Designing a minibinder against a DUF2231 domain-containing protein

The target, a DUF2231 domain-containing protein from Mytilinidiaceae (possibly one domain of it): MPFPLTLGPTGTLQTSIFLSFAFTSAGLFTFVSPSHPDVFGLPAETTTPVWSLQGVRDLTMGVAYGLLAWQRNYAGTKALMTAHVITGVVDAAVVWEYGKKAKMWGHAAGTTVMATVVAGWWLNGGEGVHI

The starting design, an 83-residue minibinder: DRMEELVEEIAEVMAELTEVIEENEDDDMSDEDMERMAELSARLAELITELGEEIQETGDEEDEGKYFFKVFKPFFLFFIKFQ

A model of the two together, with the target as the first chain:
């Protein structure tokens, strides 16, 4: 049974541009915001060196989505975003275990949206891929 | 039109998710609030799927870009508060 949501070329490009902007911004804010661990949902005691590793992760993903958008590489966007769902799931689990339970839902809701888009690409059989 | 209604409803769900999270930031979440958050998250997926279904019925690639671009603002505002 086909999944109704399948982004075409325009939607896929806009998704990669949006994710590039969102994750690049988040990555850069990690380095300049003293409250960023709390925004993410982790304990305030999280140290700057450890938190910098999280920031570069987000920055890396933002740059990757930007490069894929520039290249119009929609198959690459599908692959990267599919893998990126793993990060969202694990981030939610980590915040649930070690952080604030309410903040876990910020990660879970965002991950649900990403997973919905990814599911559309895969469940409608390659048709979304040959954008 | 129906697609505009879906975009607005998506924004309202995102706003309610934000509100519940902020109301419970310093406390353990109740089972009732946990159930509400799961319901809102599922509703969000339903609305995004329904928007895609409406776009497929029109068959218009320009509408796809238009309406998905319109949901980017509420998603970005949600993202910067919780990521």
């Amino acid at each position: 049974m086909p999944f109704p949501l399948t982004l075409g070329p325009t939607g896929t490009l806009q998704t990669s541009i949006f994710l590039s902007f969102a994750f690049t911004s988040a990555g850069l804010f990690t380095f300049v915001s003293p409250s960023h661990p709390d925004v993410f949902g982790l304990p305030a005691e999280t140290t700057t060196p450890v938190w910098s590793l999280q920031g570069v992760r987000d920055l890396t993903m933002g740059v990757a989505y930007g490069l894929l958008a520039w290249q119009r590489n929609y198959a690459g966007t599908k692959a990267l975003m599919t893998a990126h769902v793993i990060t969202g799931v694990v981030d939610a689990a980590v915040v649930w275990e070690y952080g604030k339970k309410a903040k876990m839902w910020g990660h879970a809701a965002g991950t649900t949206v990403m997973a919905t888009v990814v599911a559309g690409w895969w469940l409608n059989g390659g048709e979304g891929v040959h954008i | 039109d129906r697609m505009e209604e879906l975009v607005e409803e998506i924004a309202e769900v995102m706003a309610e998710l934000t509100e519940v999270i902020e109301e419970n930031e310093d406390d353990d979440m109740s089972d009732e609030d946990m159930e509400r958050m799961a319901e809102l998250s599922a509703r969000l997926a339903e609305l995004i799927t329904e928007l895609g279904e409406e776009i497929q019925e029109t068959g218009d690639e320009e509408d796809e870009g238009k309406y998905f671009f319109k949901v980017f603002k509420p998603f970005f505002l949600f993202f910067i508060k919780f990521q």

The site is largely helical and hydrophobic. Phenylalanines on the binder's third helix meet the target's Phe18 to Ala26 stretch and the surface around its Gly106. The binder's first two helices and their connecting loop surround target Trp105, and the second helix runs on toward target Pro4.

All structures here are computed, and every effect on binding is a judgement drawn from a modelled interface, with nothing measured. Each candidate makes one or more replacements in the running best, which is initially the starting design.

Is the E61D candidate predicted to bind better than the running best, worse, or the same? About the same, so the starting design stays. Binder Glu61, in the third helix, hydrogen-bonds to target Thr10. The shorter aspartate keeps the charge but only grazes target Gly8, Pro9 and Thr10, which suggests that this hydrogen bond contributes little.

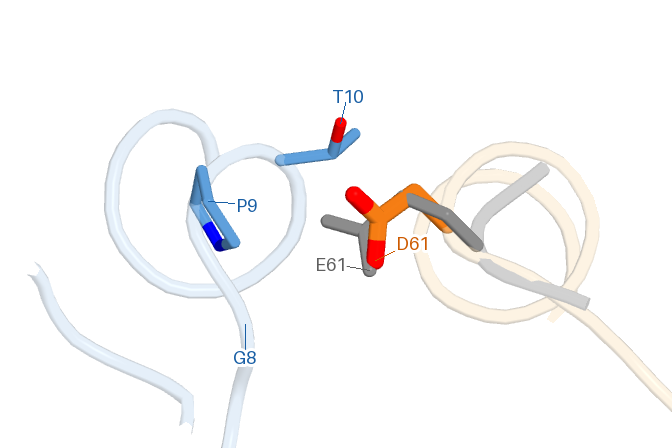
E61D beside target Gly8, Pro9 and Thr10, with the old side chain gray, the new one orange and target residues blue. Each close-up shows one of several predicted models, with close polar atoms joined by dashes; some don't hold up in repeat predictions, and the text doesn't count them.

What's the verdict on L17R/E25Q/M37R? Strongly unfavourable, with far weaker predicted binding. Beforehand, binder Leu17 brushes target Ala109, binder Glu25 forms a salt bridge with target Lys103, and binder Met37 rests on target Trp105. The candidate has no reliable placement on the target. Removing the acid or bringing arginines near nonpolar surfaces could each be responsible.

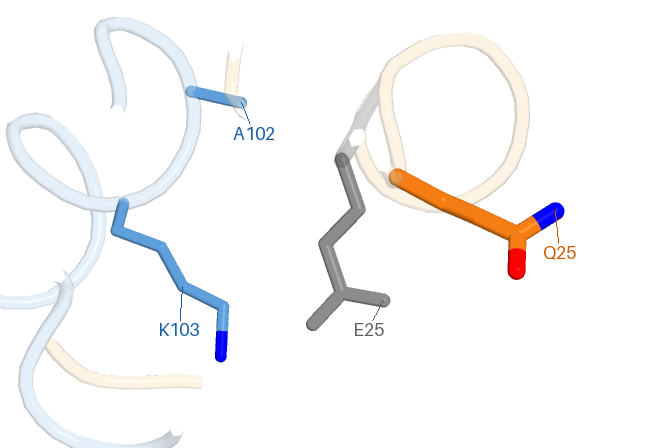
E25Q near target Ala102 and Lys103, with the candidate overlaid on the earlier design's pose.

After E53I/F79W, is the binder expected to attach better? No, less well. Binder Ile53 touches target Pro4 as the glutamate did, and binder Trp79 retains target Ala22, Phe23 and Ala26. However, binder Gln83 loses its hydrogen bond to target His107. The larger ring may displace the end of the third helix, though neither replacement is tested alone.

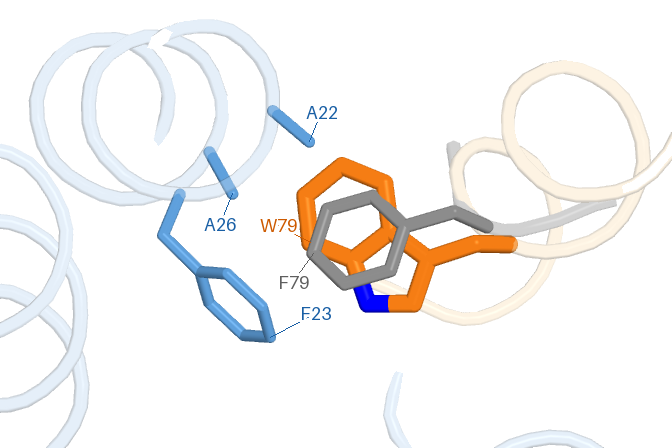
F79W against target Ala22, Phe23 and Ala26.

Does F78L leave predicted binding intact? No, it impairs it severely, and no dependable bound arrangement emerges. Binder Phe78, in the third helix, lies against target Gly106 and Ala109. Such small residues leave room for a broad, flat ring, and leucine, although hydrophobic too, probably cannot cover the same surface.

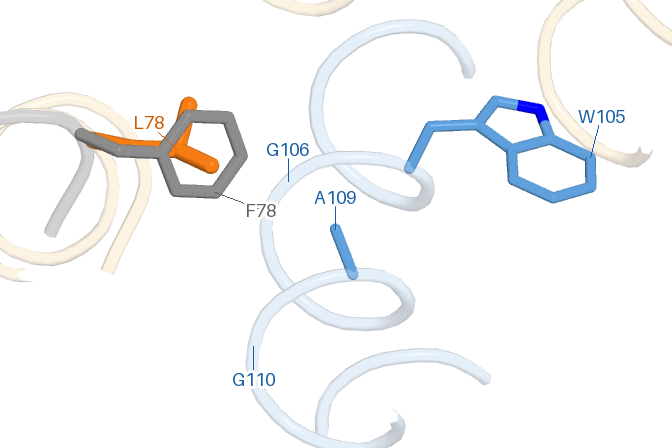
F78L beside target Trp105, Gly106, Ala109 and Gly110.

Is I48V/F72Q better, worse, or the same for predicted binding? Better, and it becomes the running best. Binder Ile48 presses against target Val113, whereas valine only skims it and target Leu5. Binder Phe72 contacts target Gln14 and Phe18; glutamine keeps the Phe18 contact and hydrogen-bonds to the Gln14 backbone. That bond is a plausible benefit, but the credit belongs to the pair.

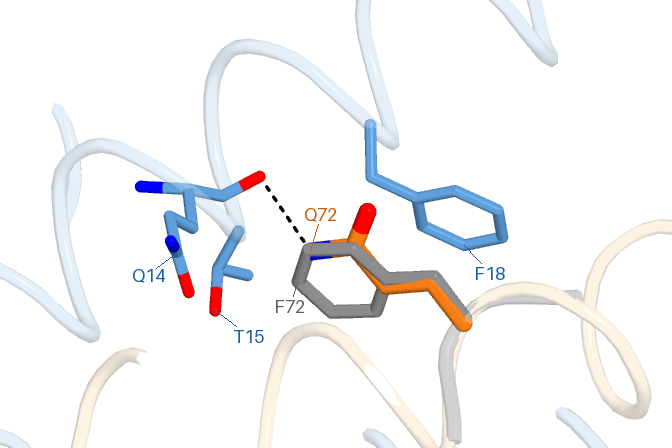
F72Q among target Gln14, Thr15 and Phe18.

What's the verdict on V48K/E64Q/Q72Y? Unfavourable, with much weaker predicted binding and no trustworthy docking. In the running best, binder Glu64 hydrogen-bonds to the backbone of target Gly8, while binder Val48 and Gln72 sit by target Val113 and Phe18 respectively. Lysine may put a charge in oily surroundings, and tyrosine may undo the glutamine's backbone bond, but the effects cannot be separated.

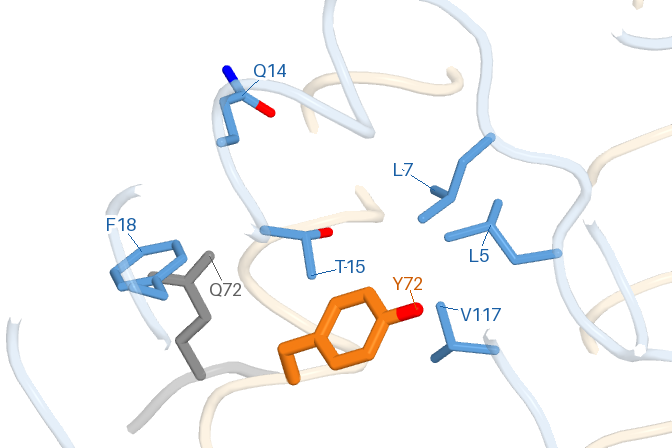
Q72Y with nearby target residues including Leu7, Gln14 and Phe18.

With I21V/F76L, does the modelled binder attach better than before? No, far less well, and its position becomes uncertain. Binder Ile21, in the first helix, nestles against target Ala102, Lys103 and Trp105. Binder Phe76, in the third, meets target Phe18, Phe21 and Ala22. Both replacements shrink a hydrophobic side chain, so either could leave a gap.

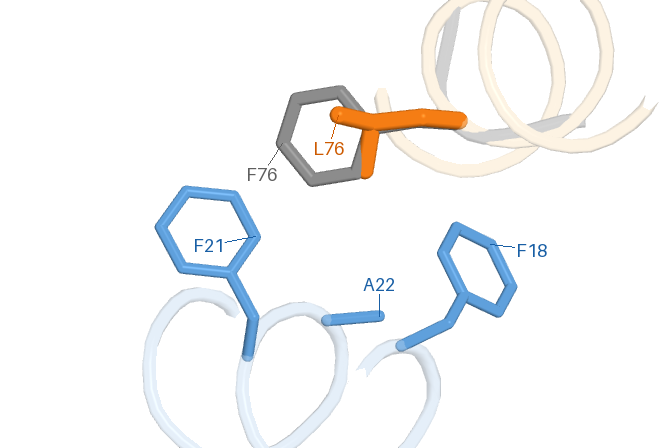
F76L facing target Phe18, Phe21 and Ala22.

Does predicted binding survive A38S/F79Y intact? No, it suffers badly, leaving no convincing complex. Binder Ala38 sits against target Trp105, and binder Phe79 against target Ala22, Phe23 and Ala26. Each replacement adds a hydroxyl to a nonpolar contact. Burying that group without a hydrogen-bond partner is costly, which may be the trouble at either position.

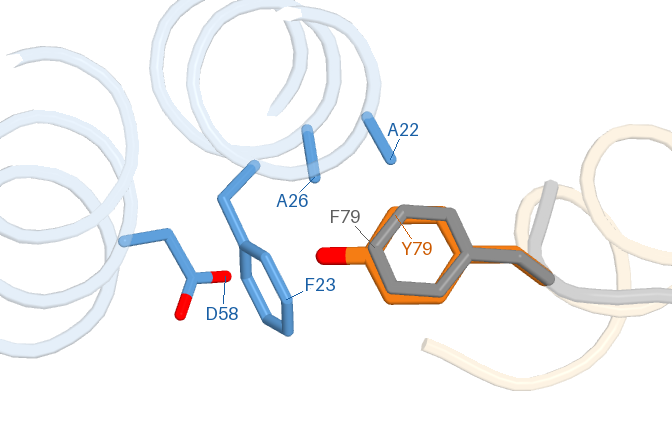
F79Y near target Ala22, Phe23, Ala26 and Asp58.

Is F76I/F79L/I80M expected to bind better, worse, or the same? Far worse, with no clear binding mode. Binder Phe76 and Phe79 cover the target helix from Phe18 to Ala26, while binder Ile80 hardly reaches target Val39. All the new residues are hydrophobic, so the likeliest loss is the size and shape of the two rings.

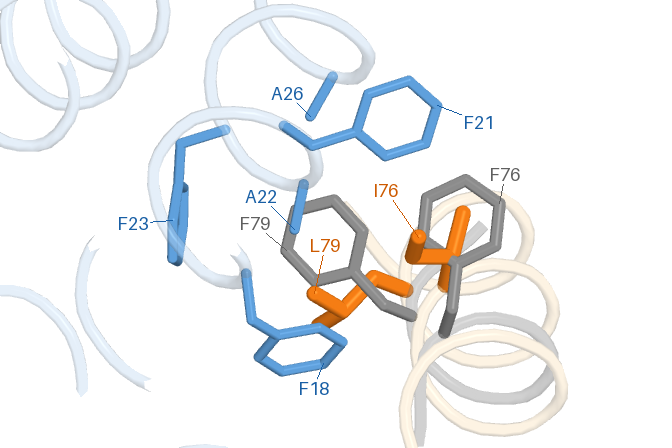
F76I/F79L along target Phe18, Phe21, Ala22, Phe23 and Ala26.

What's the verdict on M34L? Very unfavourable: computed binding falls sharply, and the binder cannot be placed with confidence. Binder Met34, in the second helix, touches both Trp96 and Trp105 of the target. Methionine's flexible chain and polarizable sulfur suit aromatic faces, and branched leucine probably fits these rings poorly.

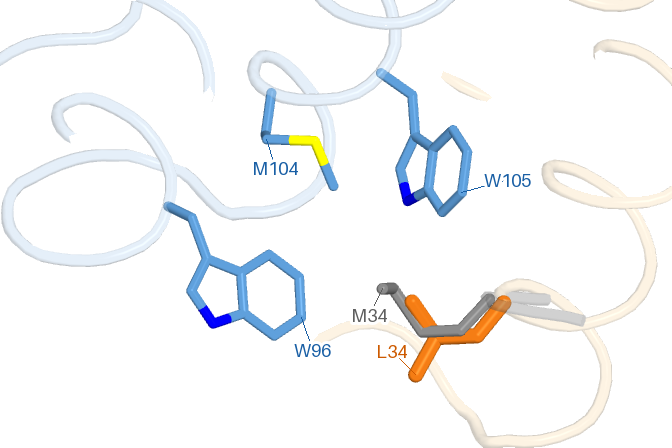
M34L beside target Trp96, Met104 and Trp105.

After F82I, is the binder predicted to attach better? No, it attaches less well. Binder Phe82, late in the third helix, contacts target Lys103 and Gly106, and isoleucine keeps only Gly106. The binder also loses its Glu25 salt bridge to target Lys103, its Phe78 contact with target Ala109 and its Gln83 bond to target His107. The ring may help seat this whole region.

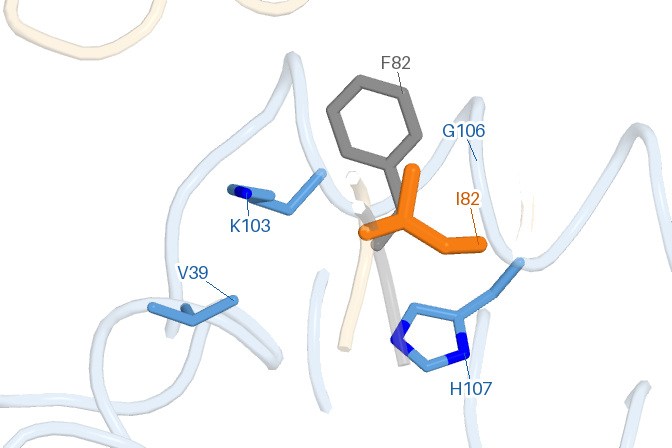
F82I among target Val39, Lys103, Gly106 and His107.

Does F76H/F78Y leave modelled binding intact? No, it weakens it. Binder His76 keeps target Phe21 and Ala22 but loses Phe18. Binder Tyr78 stays on target Gly106 and hydrogen-bonds to the backbone there and at Trp105, but gives up Ala109. The new polar bonds apparently fail to repay the lost nonpolar contact.

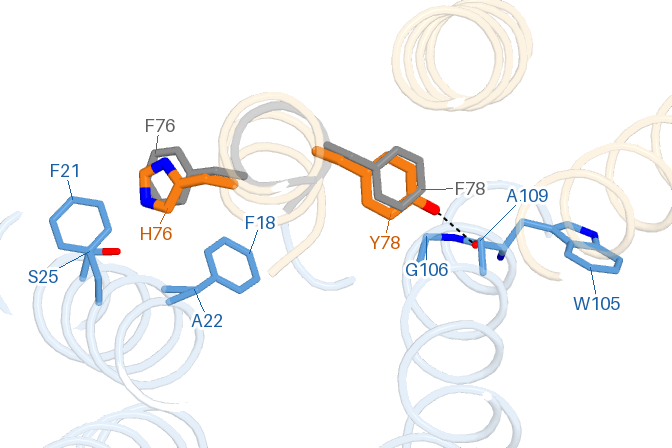
F76H/F78Y with target residues including Phe18, Phe21, Trp105, Gly106 and Ala109.

Is M37K/F76L predicted to be better, worse, or the same for binding? Much worse, and no credible complex forms in the model. Binder Met37, which lies on target Trp105, becomes charged, while binder Phe76 loses the ring that meets target Phe18, Phe21 and Ala22. Both candidates containing F76L fare badly, which casts suspicion on it without isolating it.

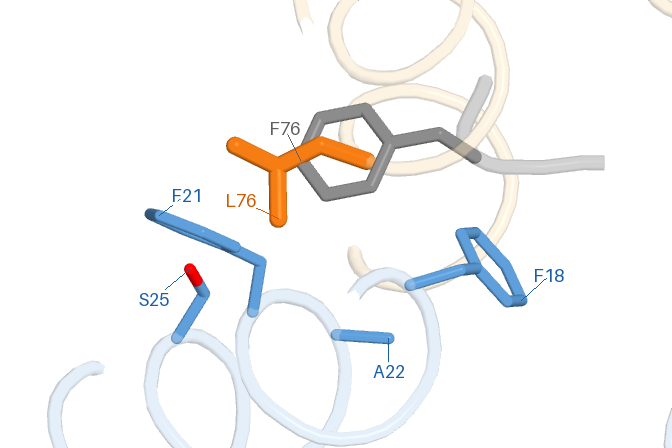
F76L near target Phe18, Phe21, Ala22 and Ser25.

What's the verdict on S41V? Favourable: predicted binding improves, and the replacement joins the running best. Binder Ser41, in the second helix, contacts target Ala109. Valine keeps that contact and also reaches target Trp105 and Thr112. A slightly larger, nonpolar side chain seems to fill space that serine leaves open.

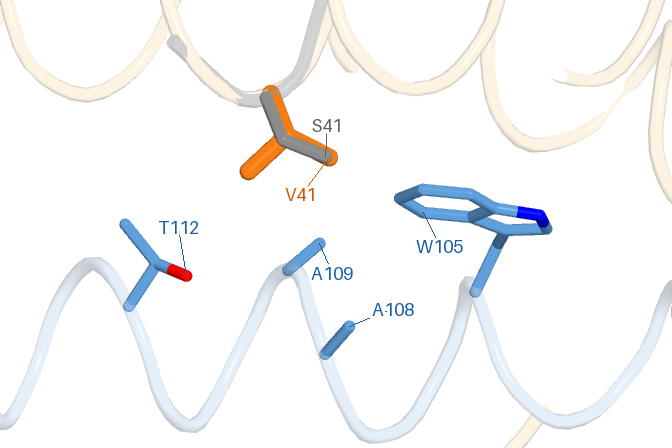
S41V against target Trp105, Ala108, Ala109 and Thr112.

With Q83H, is the binder expected to attach better than before? Yes, and this candidate becomes the running best. The binder's terminal Gln83 hydrogen-bonds to target His107. Histidine instead leans on target Phe23 and Phe40 and hydrogen-bonds to target Asp58. A polar aromatic ring plausibly suits a corner offering both rings and an acid.

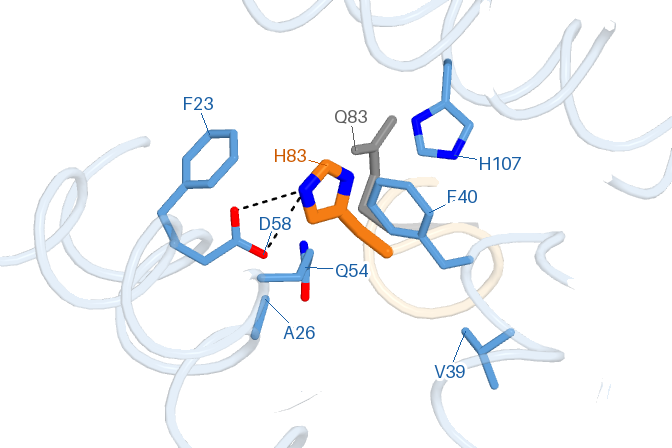
Q83H with target residues including Phe23, Phe40, Asp58 and His107.

Does Q72M leave predicted binding intact? Yes, essentially untouched, so glutamine stays. By this stage binder Gln72 rests on target Phe18 without its earlier backbone hydrogen bond. Methionine contacts both Gln14 and Phe18 of the target, suggesting that this position accepts a flexible chain of similar size, polar or not.

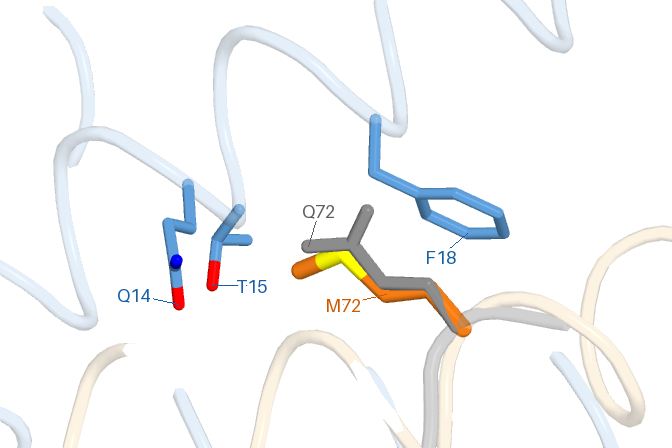
Q72M beside target Gln14, Thr15 and Phe18.

Is M37A/T58S/G65R better, worse, or the same for computed binding? Better, and all three replacements are carried forward. Binder Ala37 touches target Trp105 as methionine did, position 58 has no lasting target contact before or after, and position 65 keeps its backbone hydrogen bond to target Gln14. Elsewhere, binder Val48 and Glu64 gain contact with target Val113 and Thr10 respectively, while a salt bridge to target Lys100 and bonds to the target backbone at Pro4 and Gly8 disappear. These mixed shifts do not clearly explain the gain.

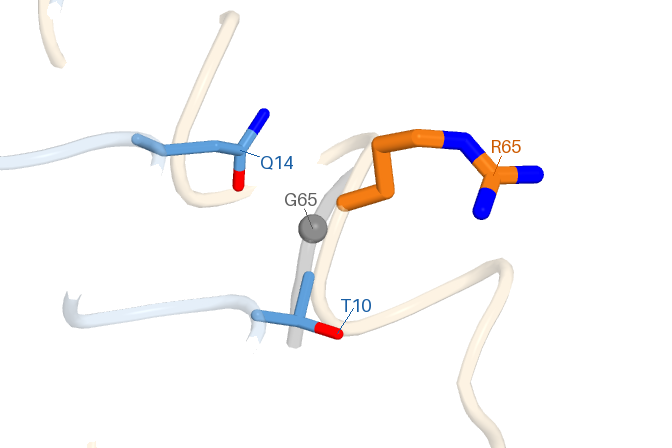
G65R near target Thr10 and Gln14.

What's the verdict on R65G? Neutral: predicted binding is about unchanged, and the running best keeps Arg65. Either residue bonds to target Gln14 through its own backbone, which needs no side chain. Binder Glu64 gains contact with target Gly11, and the backbone of binder Phe69 bonds to target Gln14, without evident benefit. The previous gain therefore probably owes more to M37A, T58S or both.

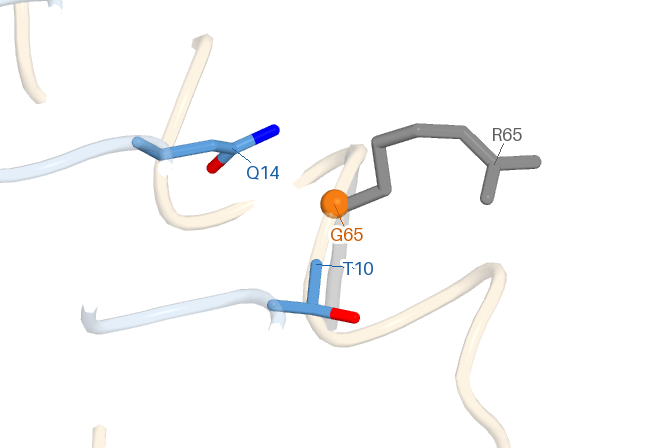
R65G near target Thr10 and Gln14.

The overall best design carries M37A/S41V/I48V/T58S/G65R/F72Q/Q83H. Its interface is modelled with confidence, and it is predicted to bind far better than the start.

Its sequence: DRMEELVEEIAEVMAELTEVIEENEDDDMSDEDMERAAELVARLAELVTELGEEIQESGDEEDERKYFFKVQKPFFLFFIKFH

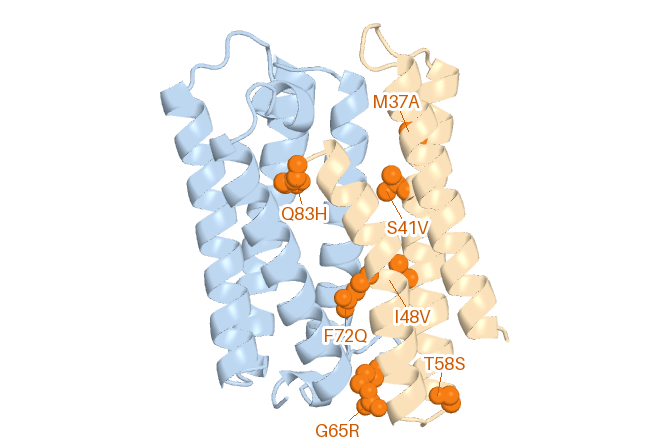
The final complex, with the target pale blue, the binder pale orange and side chains that differ from the start as orange spheres.

Against this target, the predictions favor phenylalanines along the binder's third helix. Binder Phe78 and Phe82 cover target Gly106, and single replacements support keeping each. Binder Phe76 and Phe79 cover the target's Phe18 to Ala26 stretch, although their evidence comes from combined replacements. Histidine is preferred to glutamine at binder position 83, where the final model retains contact with target Phe23 and Phe40 but not the bond to Asp58.

Around target Trp105, the predictions favor methionine at binder position 34 and valine at 41, with Ile21, Ala37 and Ala38 completing a nonpolar patch. Binder positions 61, 65 and 72 allow some choice: glutamate or aspartate, glycine or arginine, and glutamine or methionine, respectively.

The predictions disfavor exchanging those four phenylalanines or Met34 for branched aliphatic residues. With less certainty, they also disfavor positive charges at binder positions 17, 37 and 48, extra bulk at 79, and added polar groups at 38, 76, 78 and 79. The best modelled binding comes from nonpolar side chains whose shapes match the surface they cover.